The binder covered a patch of a cytochrome c domain-containing protein from Bacteroidota, made up of short helical stretches and neighboring loops, one of them rich in proline.

Target sequence: MKKKIGMFFGAAFALVTSIDTANAQVKVPENITALMNKYTCSACHRVDARLVGPAYTDVSKKKYTDAKIVELIYKPVPENWPGYPPMAPMTQVPKEDALVLAKYINSLDAKAKK

Starting binder, an 85-residue minibinder: SAQAFLRFLEEPEKMAEGMDEDQVRMMEGQLDVFERWLLKEFPGPRKARLLRRFFRRLRRRLRRDVERALEEAIEDFRRVMREMA

This is the structural model for those sequences.
């Protein structure tokens, strides 16, 4: 338990605030922002940077199908992300909304997305 | 580890303004997972009592004011970690 990653969040926060950028480095569609806030995803996730959980851009690099991401929302597998704390099953998220979020996450993979 | 949980406490720049009951329930579920995880990391009855008390206080405050609860929890958690060292 004695690992220290002392400047990880400080560096990311300082970079964002010192450049006078918009609220996020990546423009997020309003419907996605609303779902992320409604289901408290933004407490642990950012789109383009690590927070508590992995950045959604890092999730997209795993090349999961949309259906697999929906499955992982309901049945997270912490072993897929060593070094991150475990995510709780998000059983309150309706399947339709989970699929919308999954499609958004996969849209972030510019190389694989067509 | 404890550093990852501190990140959870330190980086809620904005929760939804005023959490509704469903959002509180989702957050409580996440806290339950964090509590179980930390109890495995810090075995023993004294450490368990400290962690369970910490999470009980955090859940109670969370239903009143999420931003304040997380701000106060940072110092409380750091104190608990120091006592468990």
């Amino acid at each position: 338990m004695k690992k220290k990653i002392g400047m990880f969040f400080g560096a990311a926060f300082a970079l964002v605030t010192s450049i006078d950028t918009a609220n996020a480095q990546v423009k997020v569609p309003e419907n996605i922002t609303a779902l992320m806030n409604k289901y408290t995803c933004s407490a642990c996730h950012r789109v383009d940077a690590r927070l508590v959980g992995p950045a959604y851009t890092d999730v997209s690099k795993k090349k999961y199908t949309d259906a697999k991401i929906v499955e992982l929302i309901y049945k997270p597998v912490p072993e897929n992300w060593p070094g991150y704390p475990p995510m709780a099953p998000m059983t309150q998220v309706p399947k339709e909304d989970a699929l919308v979020l999954a499609k958004y996450i996969n849209s972030l993979d510019a190389k694989a997305k067509k | 580890s404890a550093q990852a949980f501190l990140r959870f406490l330190e980086e809620p720049e904005k929760m939804a303004e005023g959490m509704d009951e469903d959002q509180v329930r989702m957050m409580e579920g996440q806290l339950d997972v964090f509590e179980r995880w930390l109890l495995k990391e810090f075995p023993g009855p004294r450490k368990a009592r400290l962690l369970r008390r910490f999470f009980r206080r955090l859940r109670r405050r969370l239903r009143r004011d999420v931003e304040r609860a997380l701000e106060e929890a940072i110092e409380d958690f750091r104190r608990v970690m120091r006592e468990m060292a």

The binder's first helix lay against target Ala43, Cys44, Leu51, Val52 and Pro85. Its second ran from target Asn37–Thr40 across the loop spanning Pro85–Gln92. Every structure and binding outcome here was computed, and none was measured. Each step made one or more replacements in the best design so far, called the reference, and was compared with it.

## Step 1: P12A, M26L, G29S

P12A, M26L and G29S together were predicted to be advantageous. In the binder's second helix, Leu26 kept methionine's contacts with target Tyr39 and Gln92 and added Met90, while Ser29 grazed target Pro89 as well as Ala88. In the first helix, Ala12 came just within reach of target Ala43.

The pose shifted, bringing binder Phe8 and Glu11 against target Ala43, and binder Arg7 onto target Val52 and away from the like charge of Arg50. Better nonpolar packing may have helped, as may removing proline and glycine from helices, but no replacement was isolated. This design became the reference.

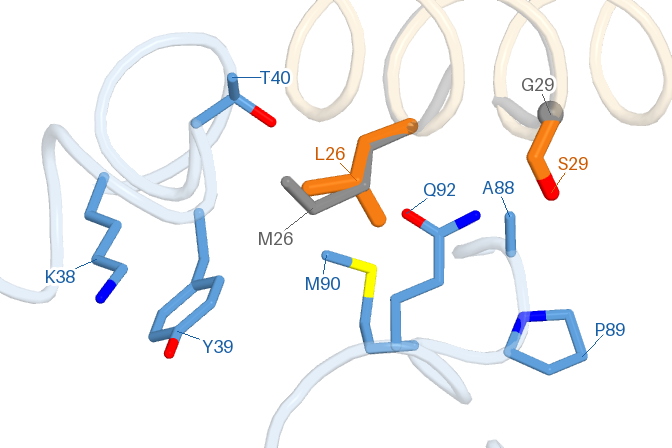
M26L and G29S near target Tyr39, Ala88, Pro89, Met90 and Gln92, with old side chains in gray, new ones in orange and target residues in blue. Dashes in these pictures mark polar contacts in a single prediction; only those that persist from model to model count as bonds in the text.

## Step 2: A12L, Q23E, S29D

The calculation disfavored A12L, Q23E and S29D. Binder Gln23, in the second helix, had hydrogen-bonded to the backbone of target Asn37 and Lys38. Glu23 still rested on target Thr40 but lost those bonds, plausibly because a carboxylate cannot donate to backbone carbonyls. Binder Leu12 and Asp29 touched the target only lightly, and binder Met15 lost target Ser42. The cost could not be assigned to one replacement.

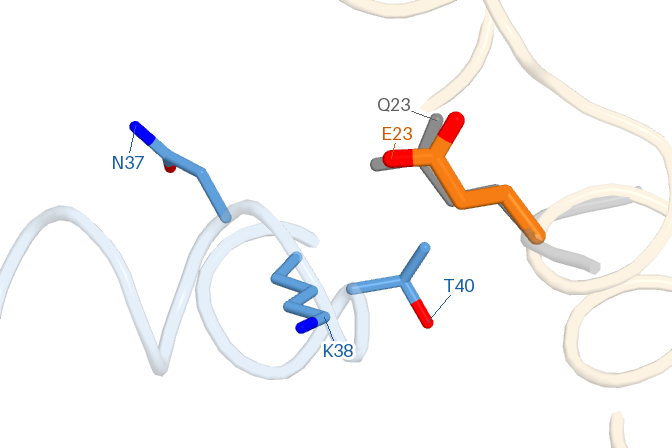
Q23E beside target Asn37, Lys38 and Thr40.

## Step 3: E11D

E11D was predicted to be severely damaging. From the first helix, binder Glu11 had lain against target Ala43 and Leu51 and formed a salt bridge with Arg46. With aspartate, the binder could not be placed reliably. The charge was unchanged, which suggested that the position needed glutamate's extra methylene to reach these partners.

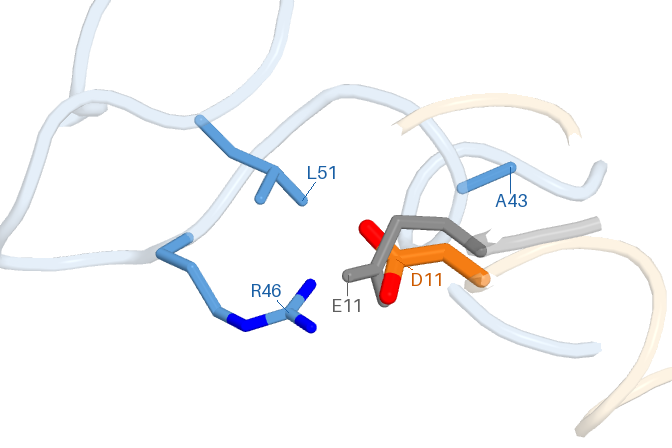
E11D with target Ala43, Arg46 and Leu51.

## Step 4: E11Q, F34W

With E11Q and F34W, the binder was predicted to bind worse. Gln11 stayed against target Ala43 and Leu51, but the salt bridge to Arg46 became a neutral hydrogen bond. Trp34, in the second helix, added target Val52 to phenylalanine's contact with Pro85, while binder Ala4 lost Pro85. Either the missing charge or the bulkier ring could have outweighed the small gains elsewhere.

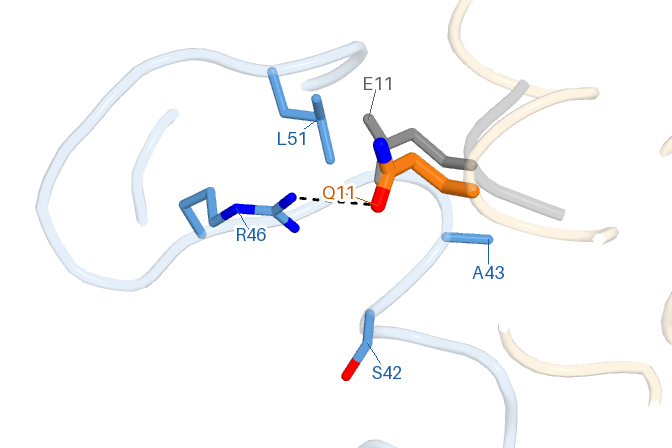
E11Q among target Ser42, Ala43, Arg46 and Leu51.

## Step 5: E11Q, F34Y

Pairing E11Q with F34Y gave a predicted loss. Binder Gln11 again met target Ala43 and Leu51, this time with no bond to Arg46, and binder Tyr34 sat on target Pro85 as phenylalanine had. Binder Arg7 traded its packing against target Leu51 and Val52 for a hydrogen bond to the Leu51 backbone. Sharing E11Q with step 4 made that replacement a suspect, though it was not tested alone.

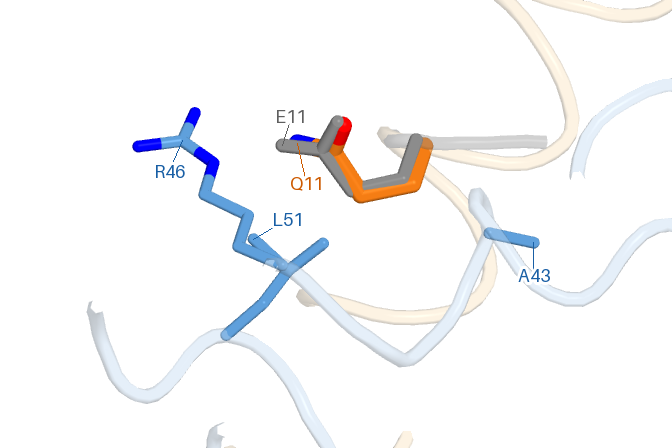
E11Q next to target Ala43, Arg46 and Leu51.

## Step 6: Q30V

Q30V was computed to be highly unfavorable. Binder Gln30 had reached from the second helix to hydrogen-bond with the backbone of target Pro86 and Ala88. Valine is short, branched and unable to make such bonds, and no trustworthy pose emerged with it. The amide probably anchored the helix to this loop.

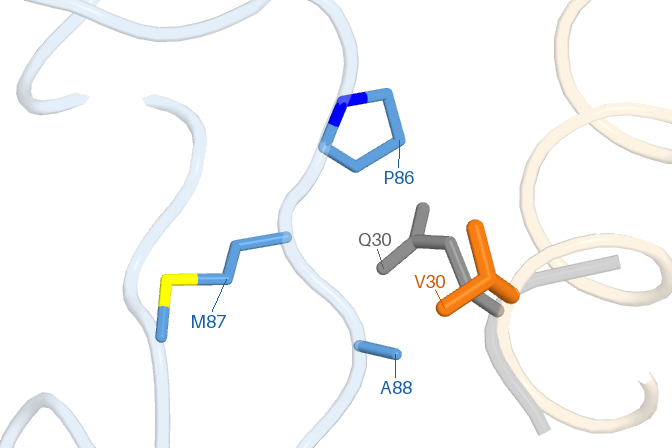
Q30V by target Pro86, Met87 and Ala88.

## Step 7: E11R

The calculation disfavored E11R. Binder Arg11 was long enough to keep the contacts with target Ala43 and Leu51, but it replaced a salt bridge to Arg46 with a like charge. Binder Arg7 rearranged as in step 5. Alongside the aspartate and glutamine variants, this suggested that length preserved the pose and negative charge added a further benefit.

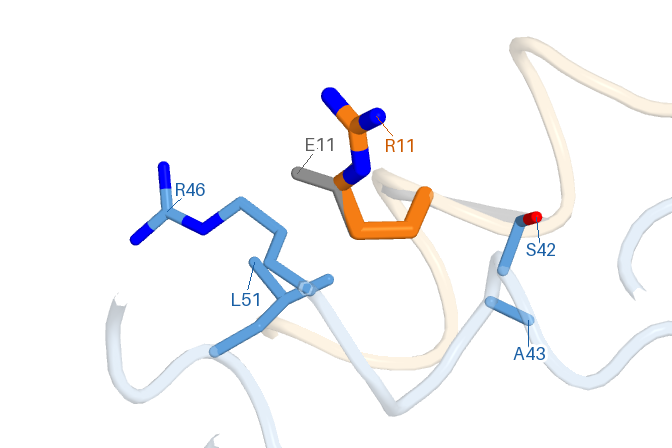
E11R with target Ser42, Ala43, Arg46 and Leu51.

## Step 8: R7D, M15N

R7D and M15N brought a large predicted loss. In the first helix, binder Arg7 had lain along target Leu51 and Val52, and binder Met15 had spread over target Asn37, Thr40, Ser42 and Ala43. Asp7 only brushed Val52, and Asn15 only Ser42. Both short polar residues gave up the reach of a long carbon chain, and either could have driven the result.

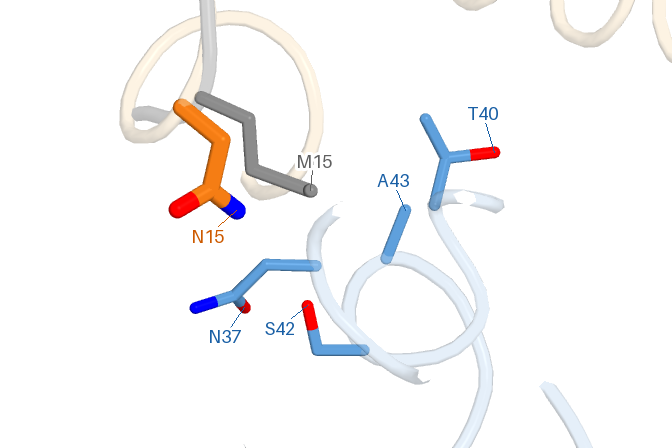
M15N facing target Asn37, Thr40, Ser42 and Ala43.

## Step 9: D22M

D22M was favored by the calculation. Binder Asp22, early in the second helix, had made only glancing contact with target Gln92. Methionine settled against target Lys38, Tyr39 and Gln92. A flexible nonpolar chain can cover both a tyrosine ring and the carbon stretch of a lysine, which likely explained the gain. The replacement was carried into the new reference.

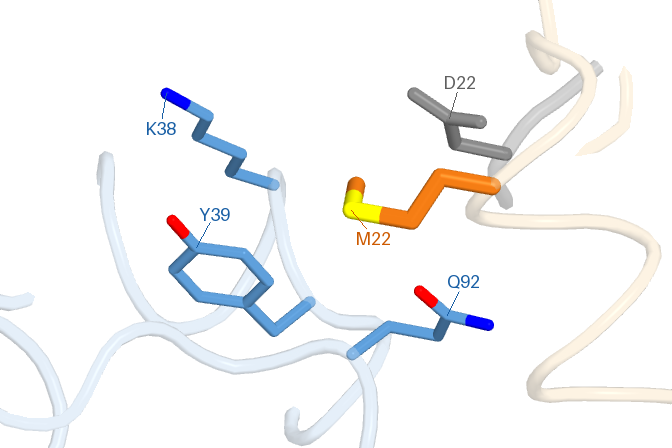
D22M beside target Lys38, Tyr39 and Gln92.

## Step 10: Q30N

The Q30N variant was predicted to bind worse. Binder Asn30 lost the hydrogen bonds to the backbone of target Pro86 and Ala88 and only skimmed Ala88. Unlike valine it kept an amide, but one carbon less apparently left that group short of the loop.

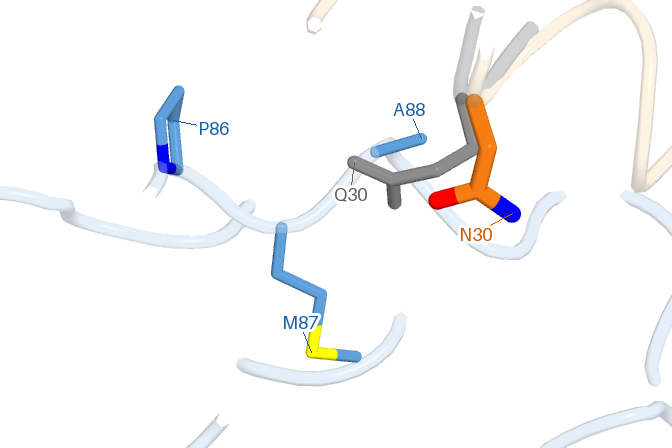
Q30N near target Pro86, Met87 and Ala88.

## Step 11: M19T, Q30M, W37M

M19T, Q30M and W37M were computed to be very unfavorable. The variant had no dependable pose, so its contacts were unknown. In the reference, binder Met19 had grazed target Thr40 from a loop, and binder Trp37 had covered target Pro85 and Pro86 from the second helix. Met30 had roughly glutamine's length but lacked its amide. That fitted the earlier results at this position, although losing the tryptophan ring may also have mattered.

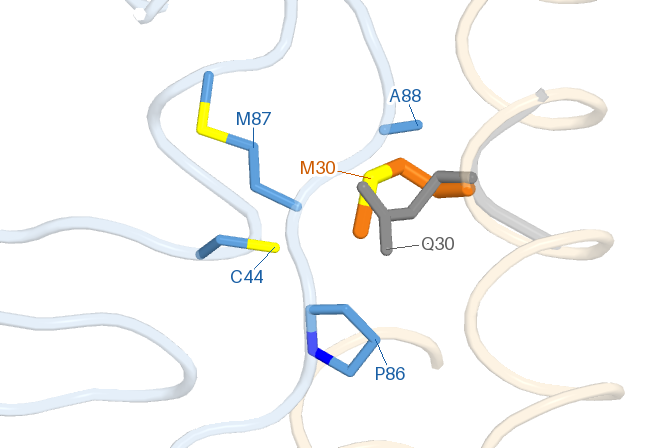
Q30M, with the variant laid onto the earlier design's pose, near target Cys44, Pro86, Met87 and Ala88.

## Step 12: Q23N

Q23N was predicted to be damaging. Binder Asn23 kept the hydrogen bond to the backbone of target Lys38 and formed one with Thr40, but lost the bond to Asn37 and the packing against Thr40. The longer amide seemed to span this stretch better.

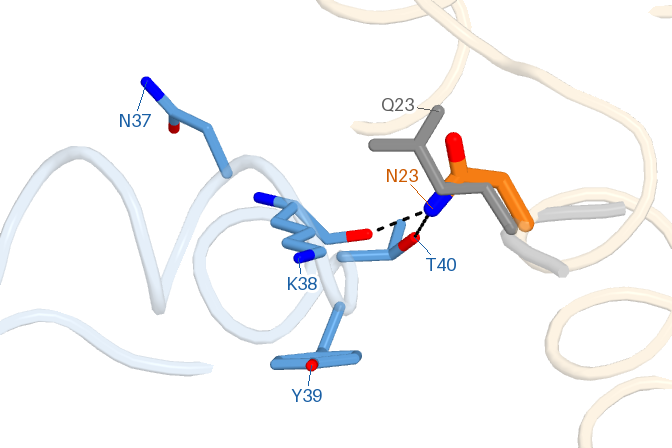
Q23N, with the old binder laid onto the new pose, beside target Asn37, Lys38, Tyr39 and Thr40.

## Step 13: F8Q

For F8Q, the predicted loss was large. Binder Phe8, in the first helix, had covered target Ala43 and Cys44, whereas glutamine met only Cys44. A polar amide was probably a poor substitute for a broad hydrophobic ring over these small side chains.

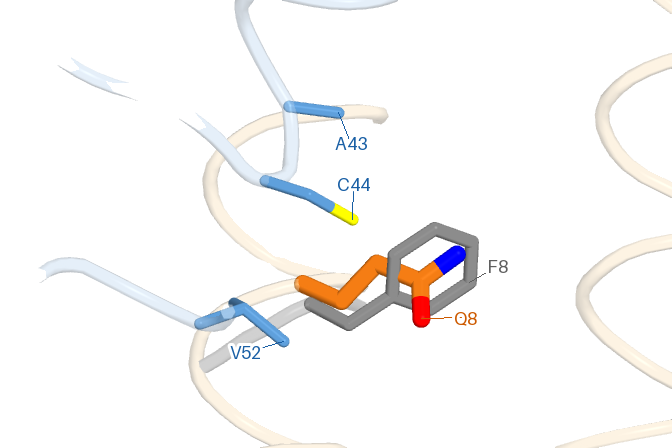
F8Q with target Ala43, Cys44 and Val52.

## Step 14: A16Q, M22D, L26F

The calculation strongly disfavored A16Q, M22D and L26F. Binder position 16 made no lasting contact before or after. Binder Asp22 lost all of methionine's contacts, undoing step 9, and binder Phe26 kept target Met90 and Gln92 but exchanged Tyr39 for Thr40. Neither position now covered target Tyr39, a plausible cause, though the share due to L26F was unknown.

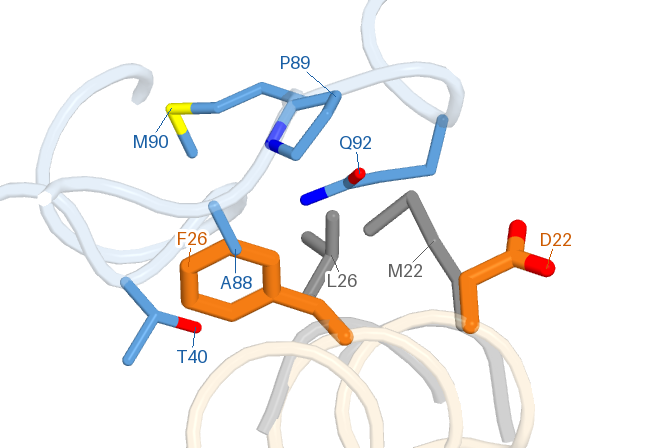
L26F and M22D, with the old binder laid onto the new pose, near target Thr40, Ala88, Pro89, Met90 and Gln92.

## Step 15: V33Y

V33Y was predicted to be tolerated, leaving the design about level with the reference. In the second helix, binder Tyr33 retained valine's contacts with target Pro86 and Ala88 and extended to Pro89. There appeared to be room for a ring, but the added contact brought no clear benefit, and valine was kept.

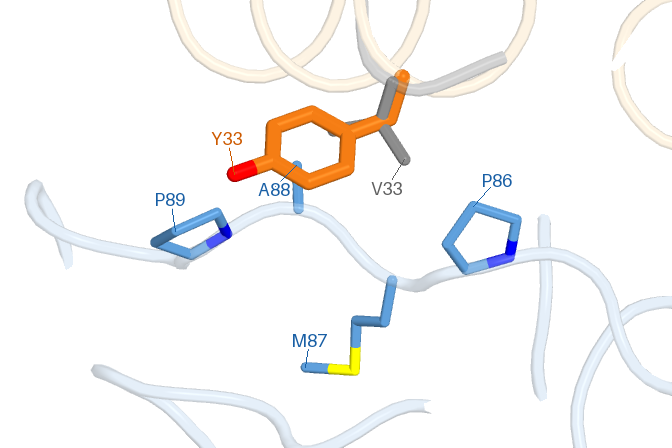
V33Y along target Pro86, Met87, Ala88 and Pro89.

## Step 16: E11D, V33L, F34Y

With E11D, V33L and F34Y, the binder was predicted to bind far worse. No reliable pose remained to show whether binder positions 33 and 34 still met target Pro86, Ala88 and Pro85. E11D alone had produced the same result in step 3, so shortening the side chain that faced target Ala43 and Leu51 may have been enough.

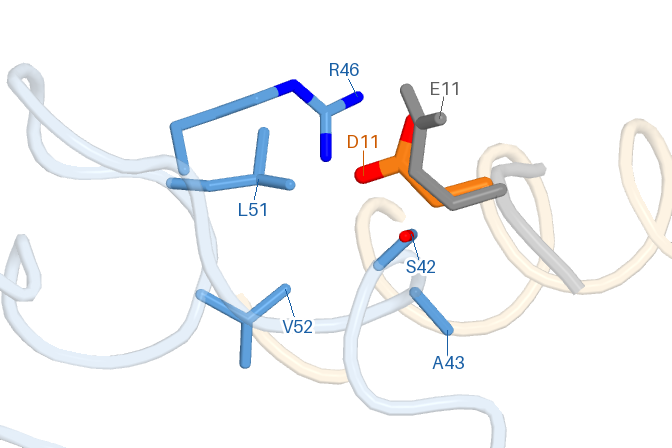
E11D among target Ser42, Ala43, Arg46, Leu51 and Val52.

## Step 17: E11Q, M22D, V33L

The combination of E11Q, M22D and V33L was computed to be strongly unfavorable. Binder Gln11 held its contacts with target Ala43 and Leu51, but Asp22 lost target Lys38 and Tyr39, and Leu33 kept target Ala88 while losing Pro86. Binder Arg7 also left target Val52. The reversal of step 9 probably contributed, with the other replacements perhaps adding to the cost.

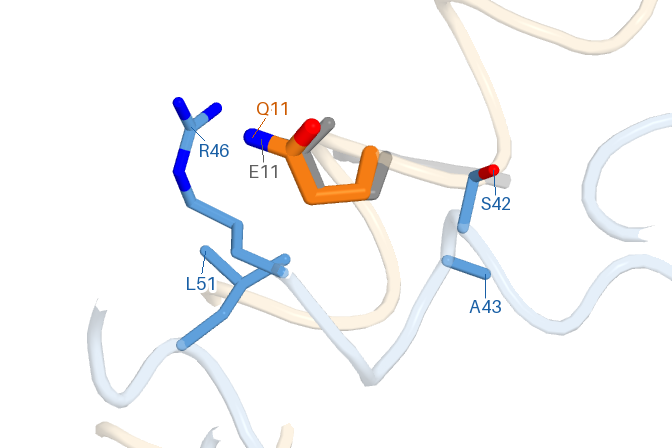
E11Q near target Ser42, Ala43, Arg46 and Leu51.

## Step 18: A4Y, R25Q

A4Y and R25Q gave a predicted gain. Near the start of the first helix, binder Ala4 had reached only target Pro85. Tyrosine kept that contact, extended over target Arg50 and Val52, and hydrogen-bonded to Arg50. Binder Gln25, like the arginine before it, only brushed target Gln92. The contacts pointed to tyrosine as the likelier cause, although it was not tested separately. Both replacements entered the reference.

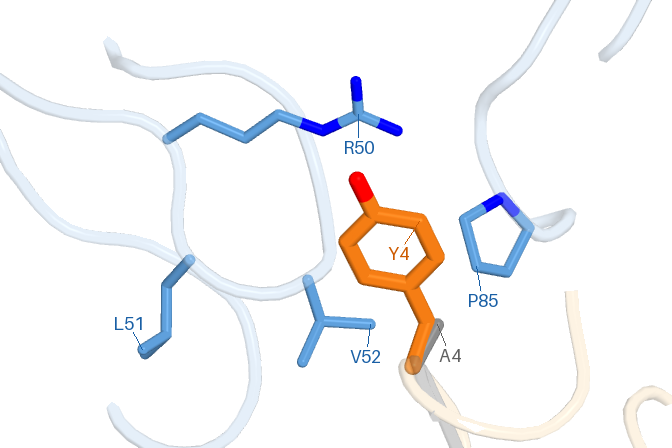
A4Y with target Arg50, Leu51, Val52 and Pro85.

## Step 19: Y4W, R7Y, Q23I

Y4W, R7Y and Q23I were predicted to be damaging. Binder Trp4 kept target Val52 and Pro85 but lost Arg50. Binder Tyr7 still touched target Leu51, without arginine's bond to its backbone or the contact with Val52. Binder Ile23 met target Tyr39 and could not make glutamine's backbone bonds. Elsewhere, binder Glu11 lost target Leu51 and binder Met22 lost target Lys38 and Tyr39. Each replacement removed hydrogen bonding, and modest new packing by binder Gln30 and Phe34 apparently did not compensate.

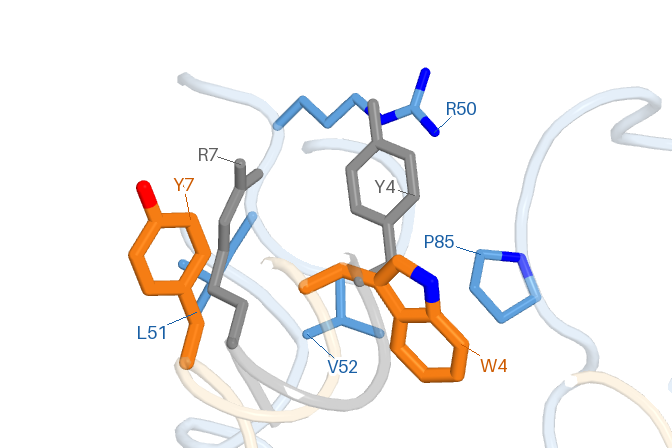
Y4W and R7Y beside target Arg50, Leu51, Val52 and Pro85.

## The resulting design

The best design came from step 18 and carried A4Y, P12A, D22M, R25Q, M26L and G29S. It was predicted to bind far better than the starting binder, with a confidently modelled interface.

Final sequence: SAQYFLRFLEEAEKMAEGMDEMQVQLMESQLDVFERWLLKEFPGPRKARLLRRFFRRLRRRLRRDVERALEEAIEDFRRVMREMA

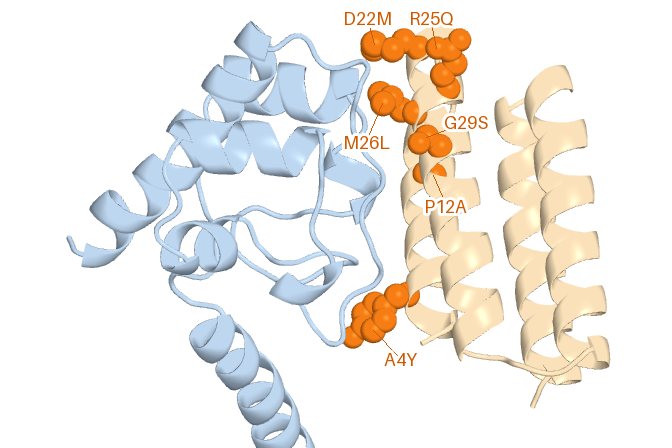
The whole final complex, with the target in pale blue, the binder in pale orange and the side chains that differ from the start as orange spheres.

## What the predictions favored

On the binder's first helix, the predictions favored the ring of Phe8 over target Ala43 and Cys44, and the length of Glu11 against target Ala43 and Leu51. Glutamate's charge also seemed useful, although its salt bridge to target Arg46 appeared only in an earlier reference. Evidence from combined replacements supported binder Tyr4 at target Arg50, Val52 and Pro85, and long chains at binder positions 7 and 15.

On the second helix, they favored full-length glutamine amides at 23 and 30, bonded to the target backbone at Asn37 and Lys38 and at Pro86 and Ala88, respectively. Nonpolar Met22 and, less certainly, Leu26 suited the area around target Tyr39 and Gln92. Binder Phe34 and Trp37 covered the target's prolines but were never varied alone, and position 33 accepted valine or tyrosine.

The changes to avoid, by these predictions, were shortening binder positions 11, 23 or 30, removing the amide at 30, reversing the charge at 11, and placing glutamine at 8 or aspartate at 22. The computed gains came in designs that added nonpolar coverage while leaving the backbone hydrogen bonds intact.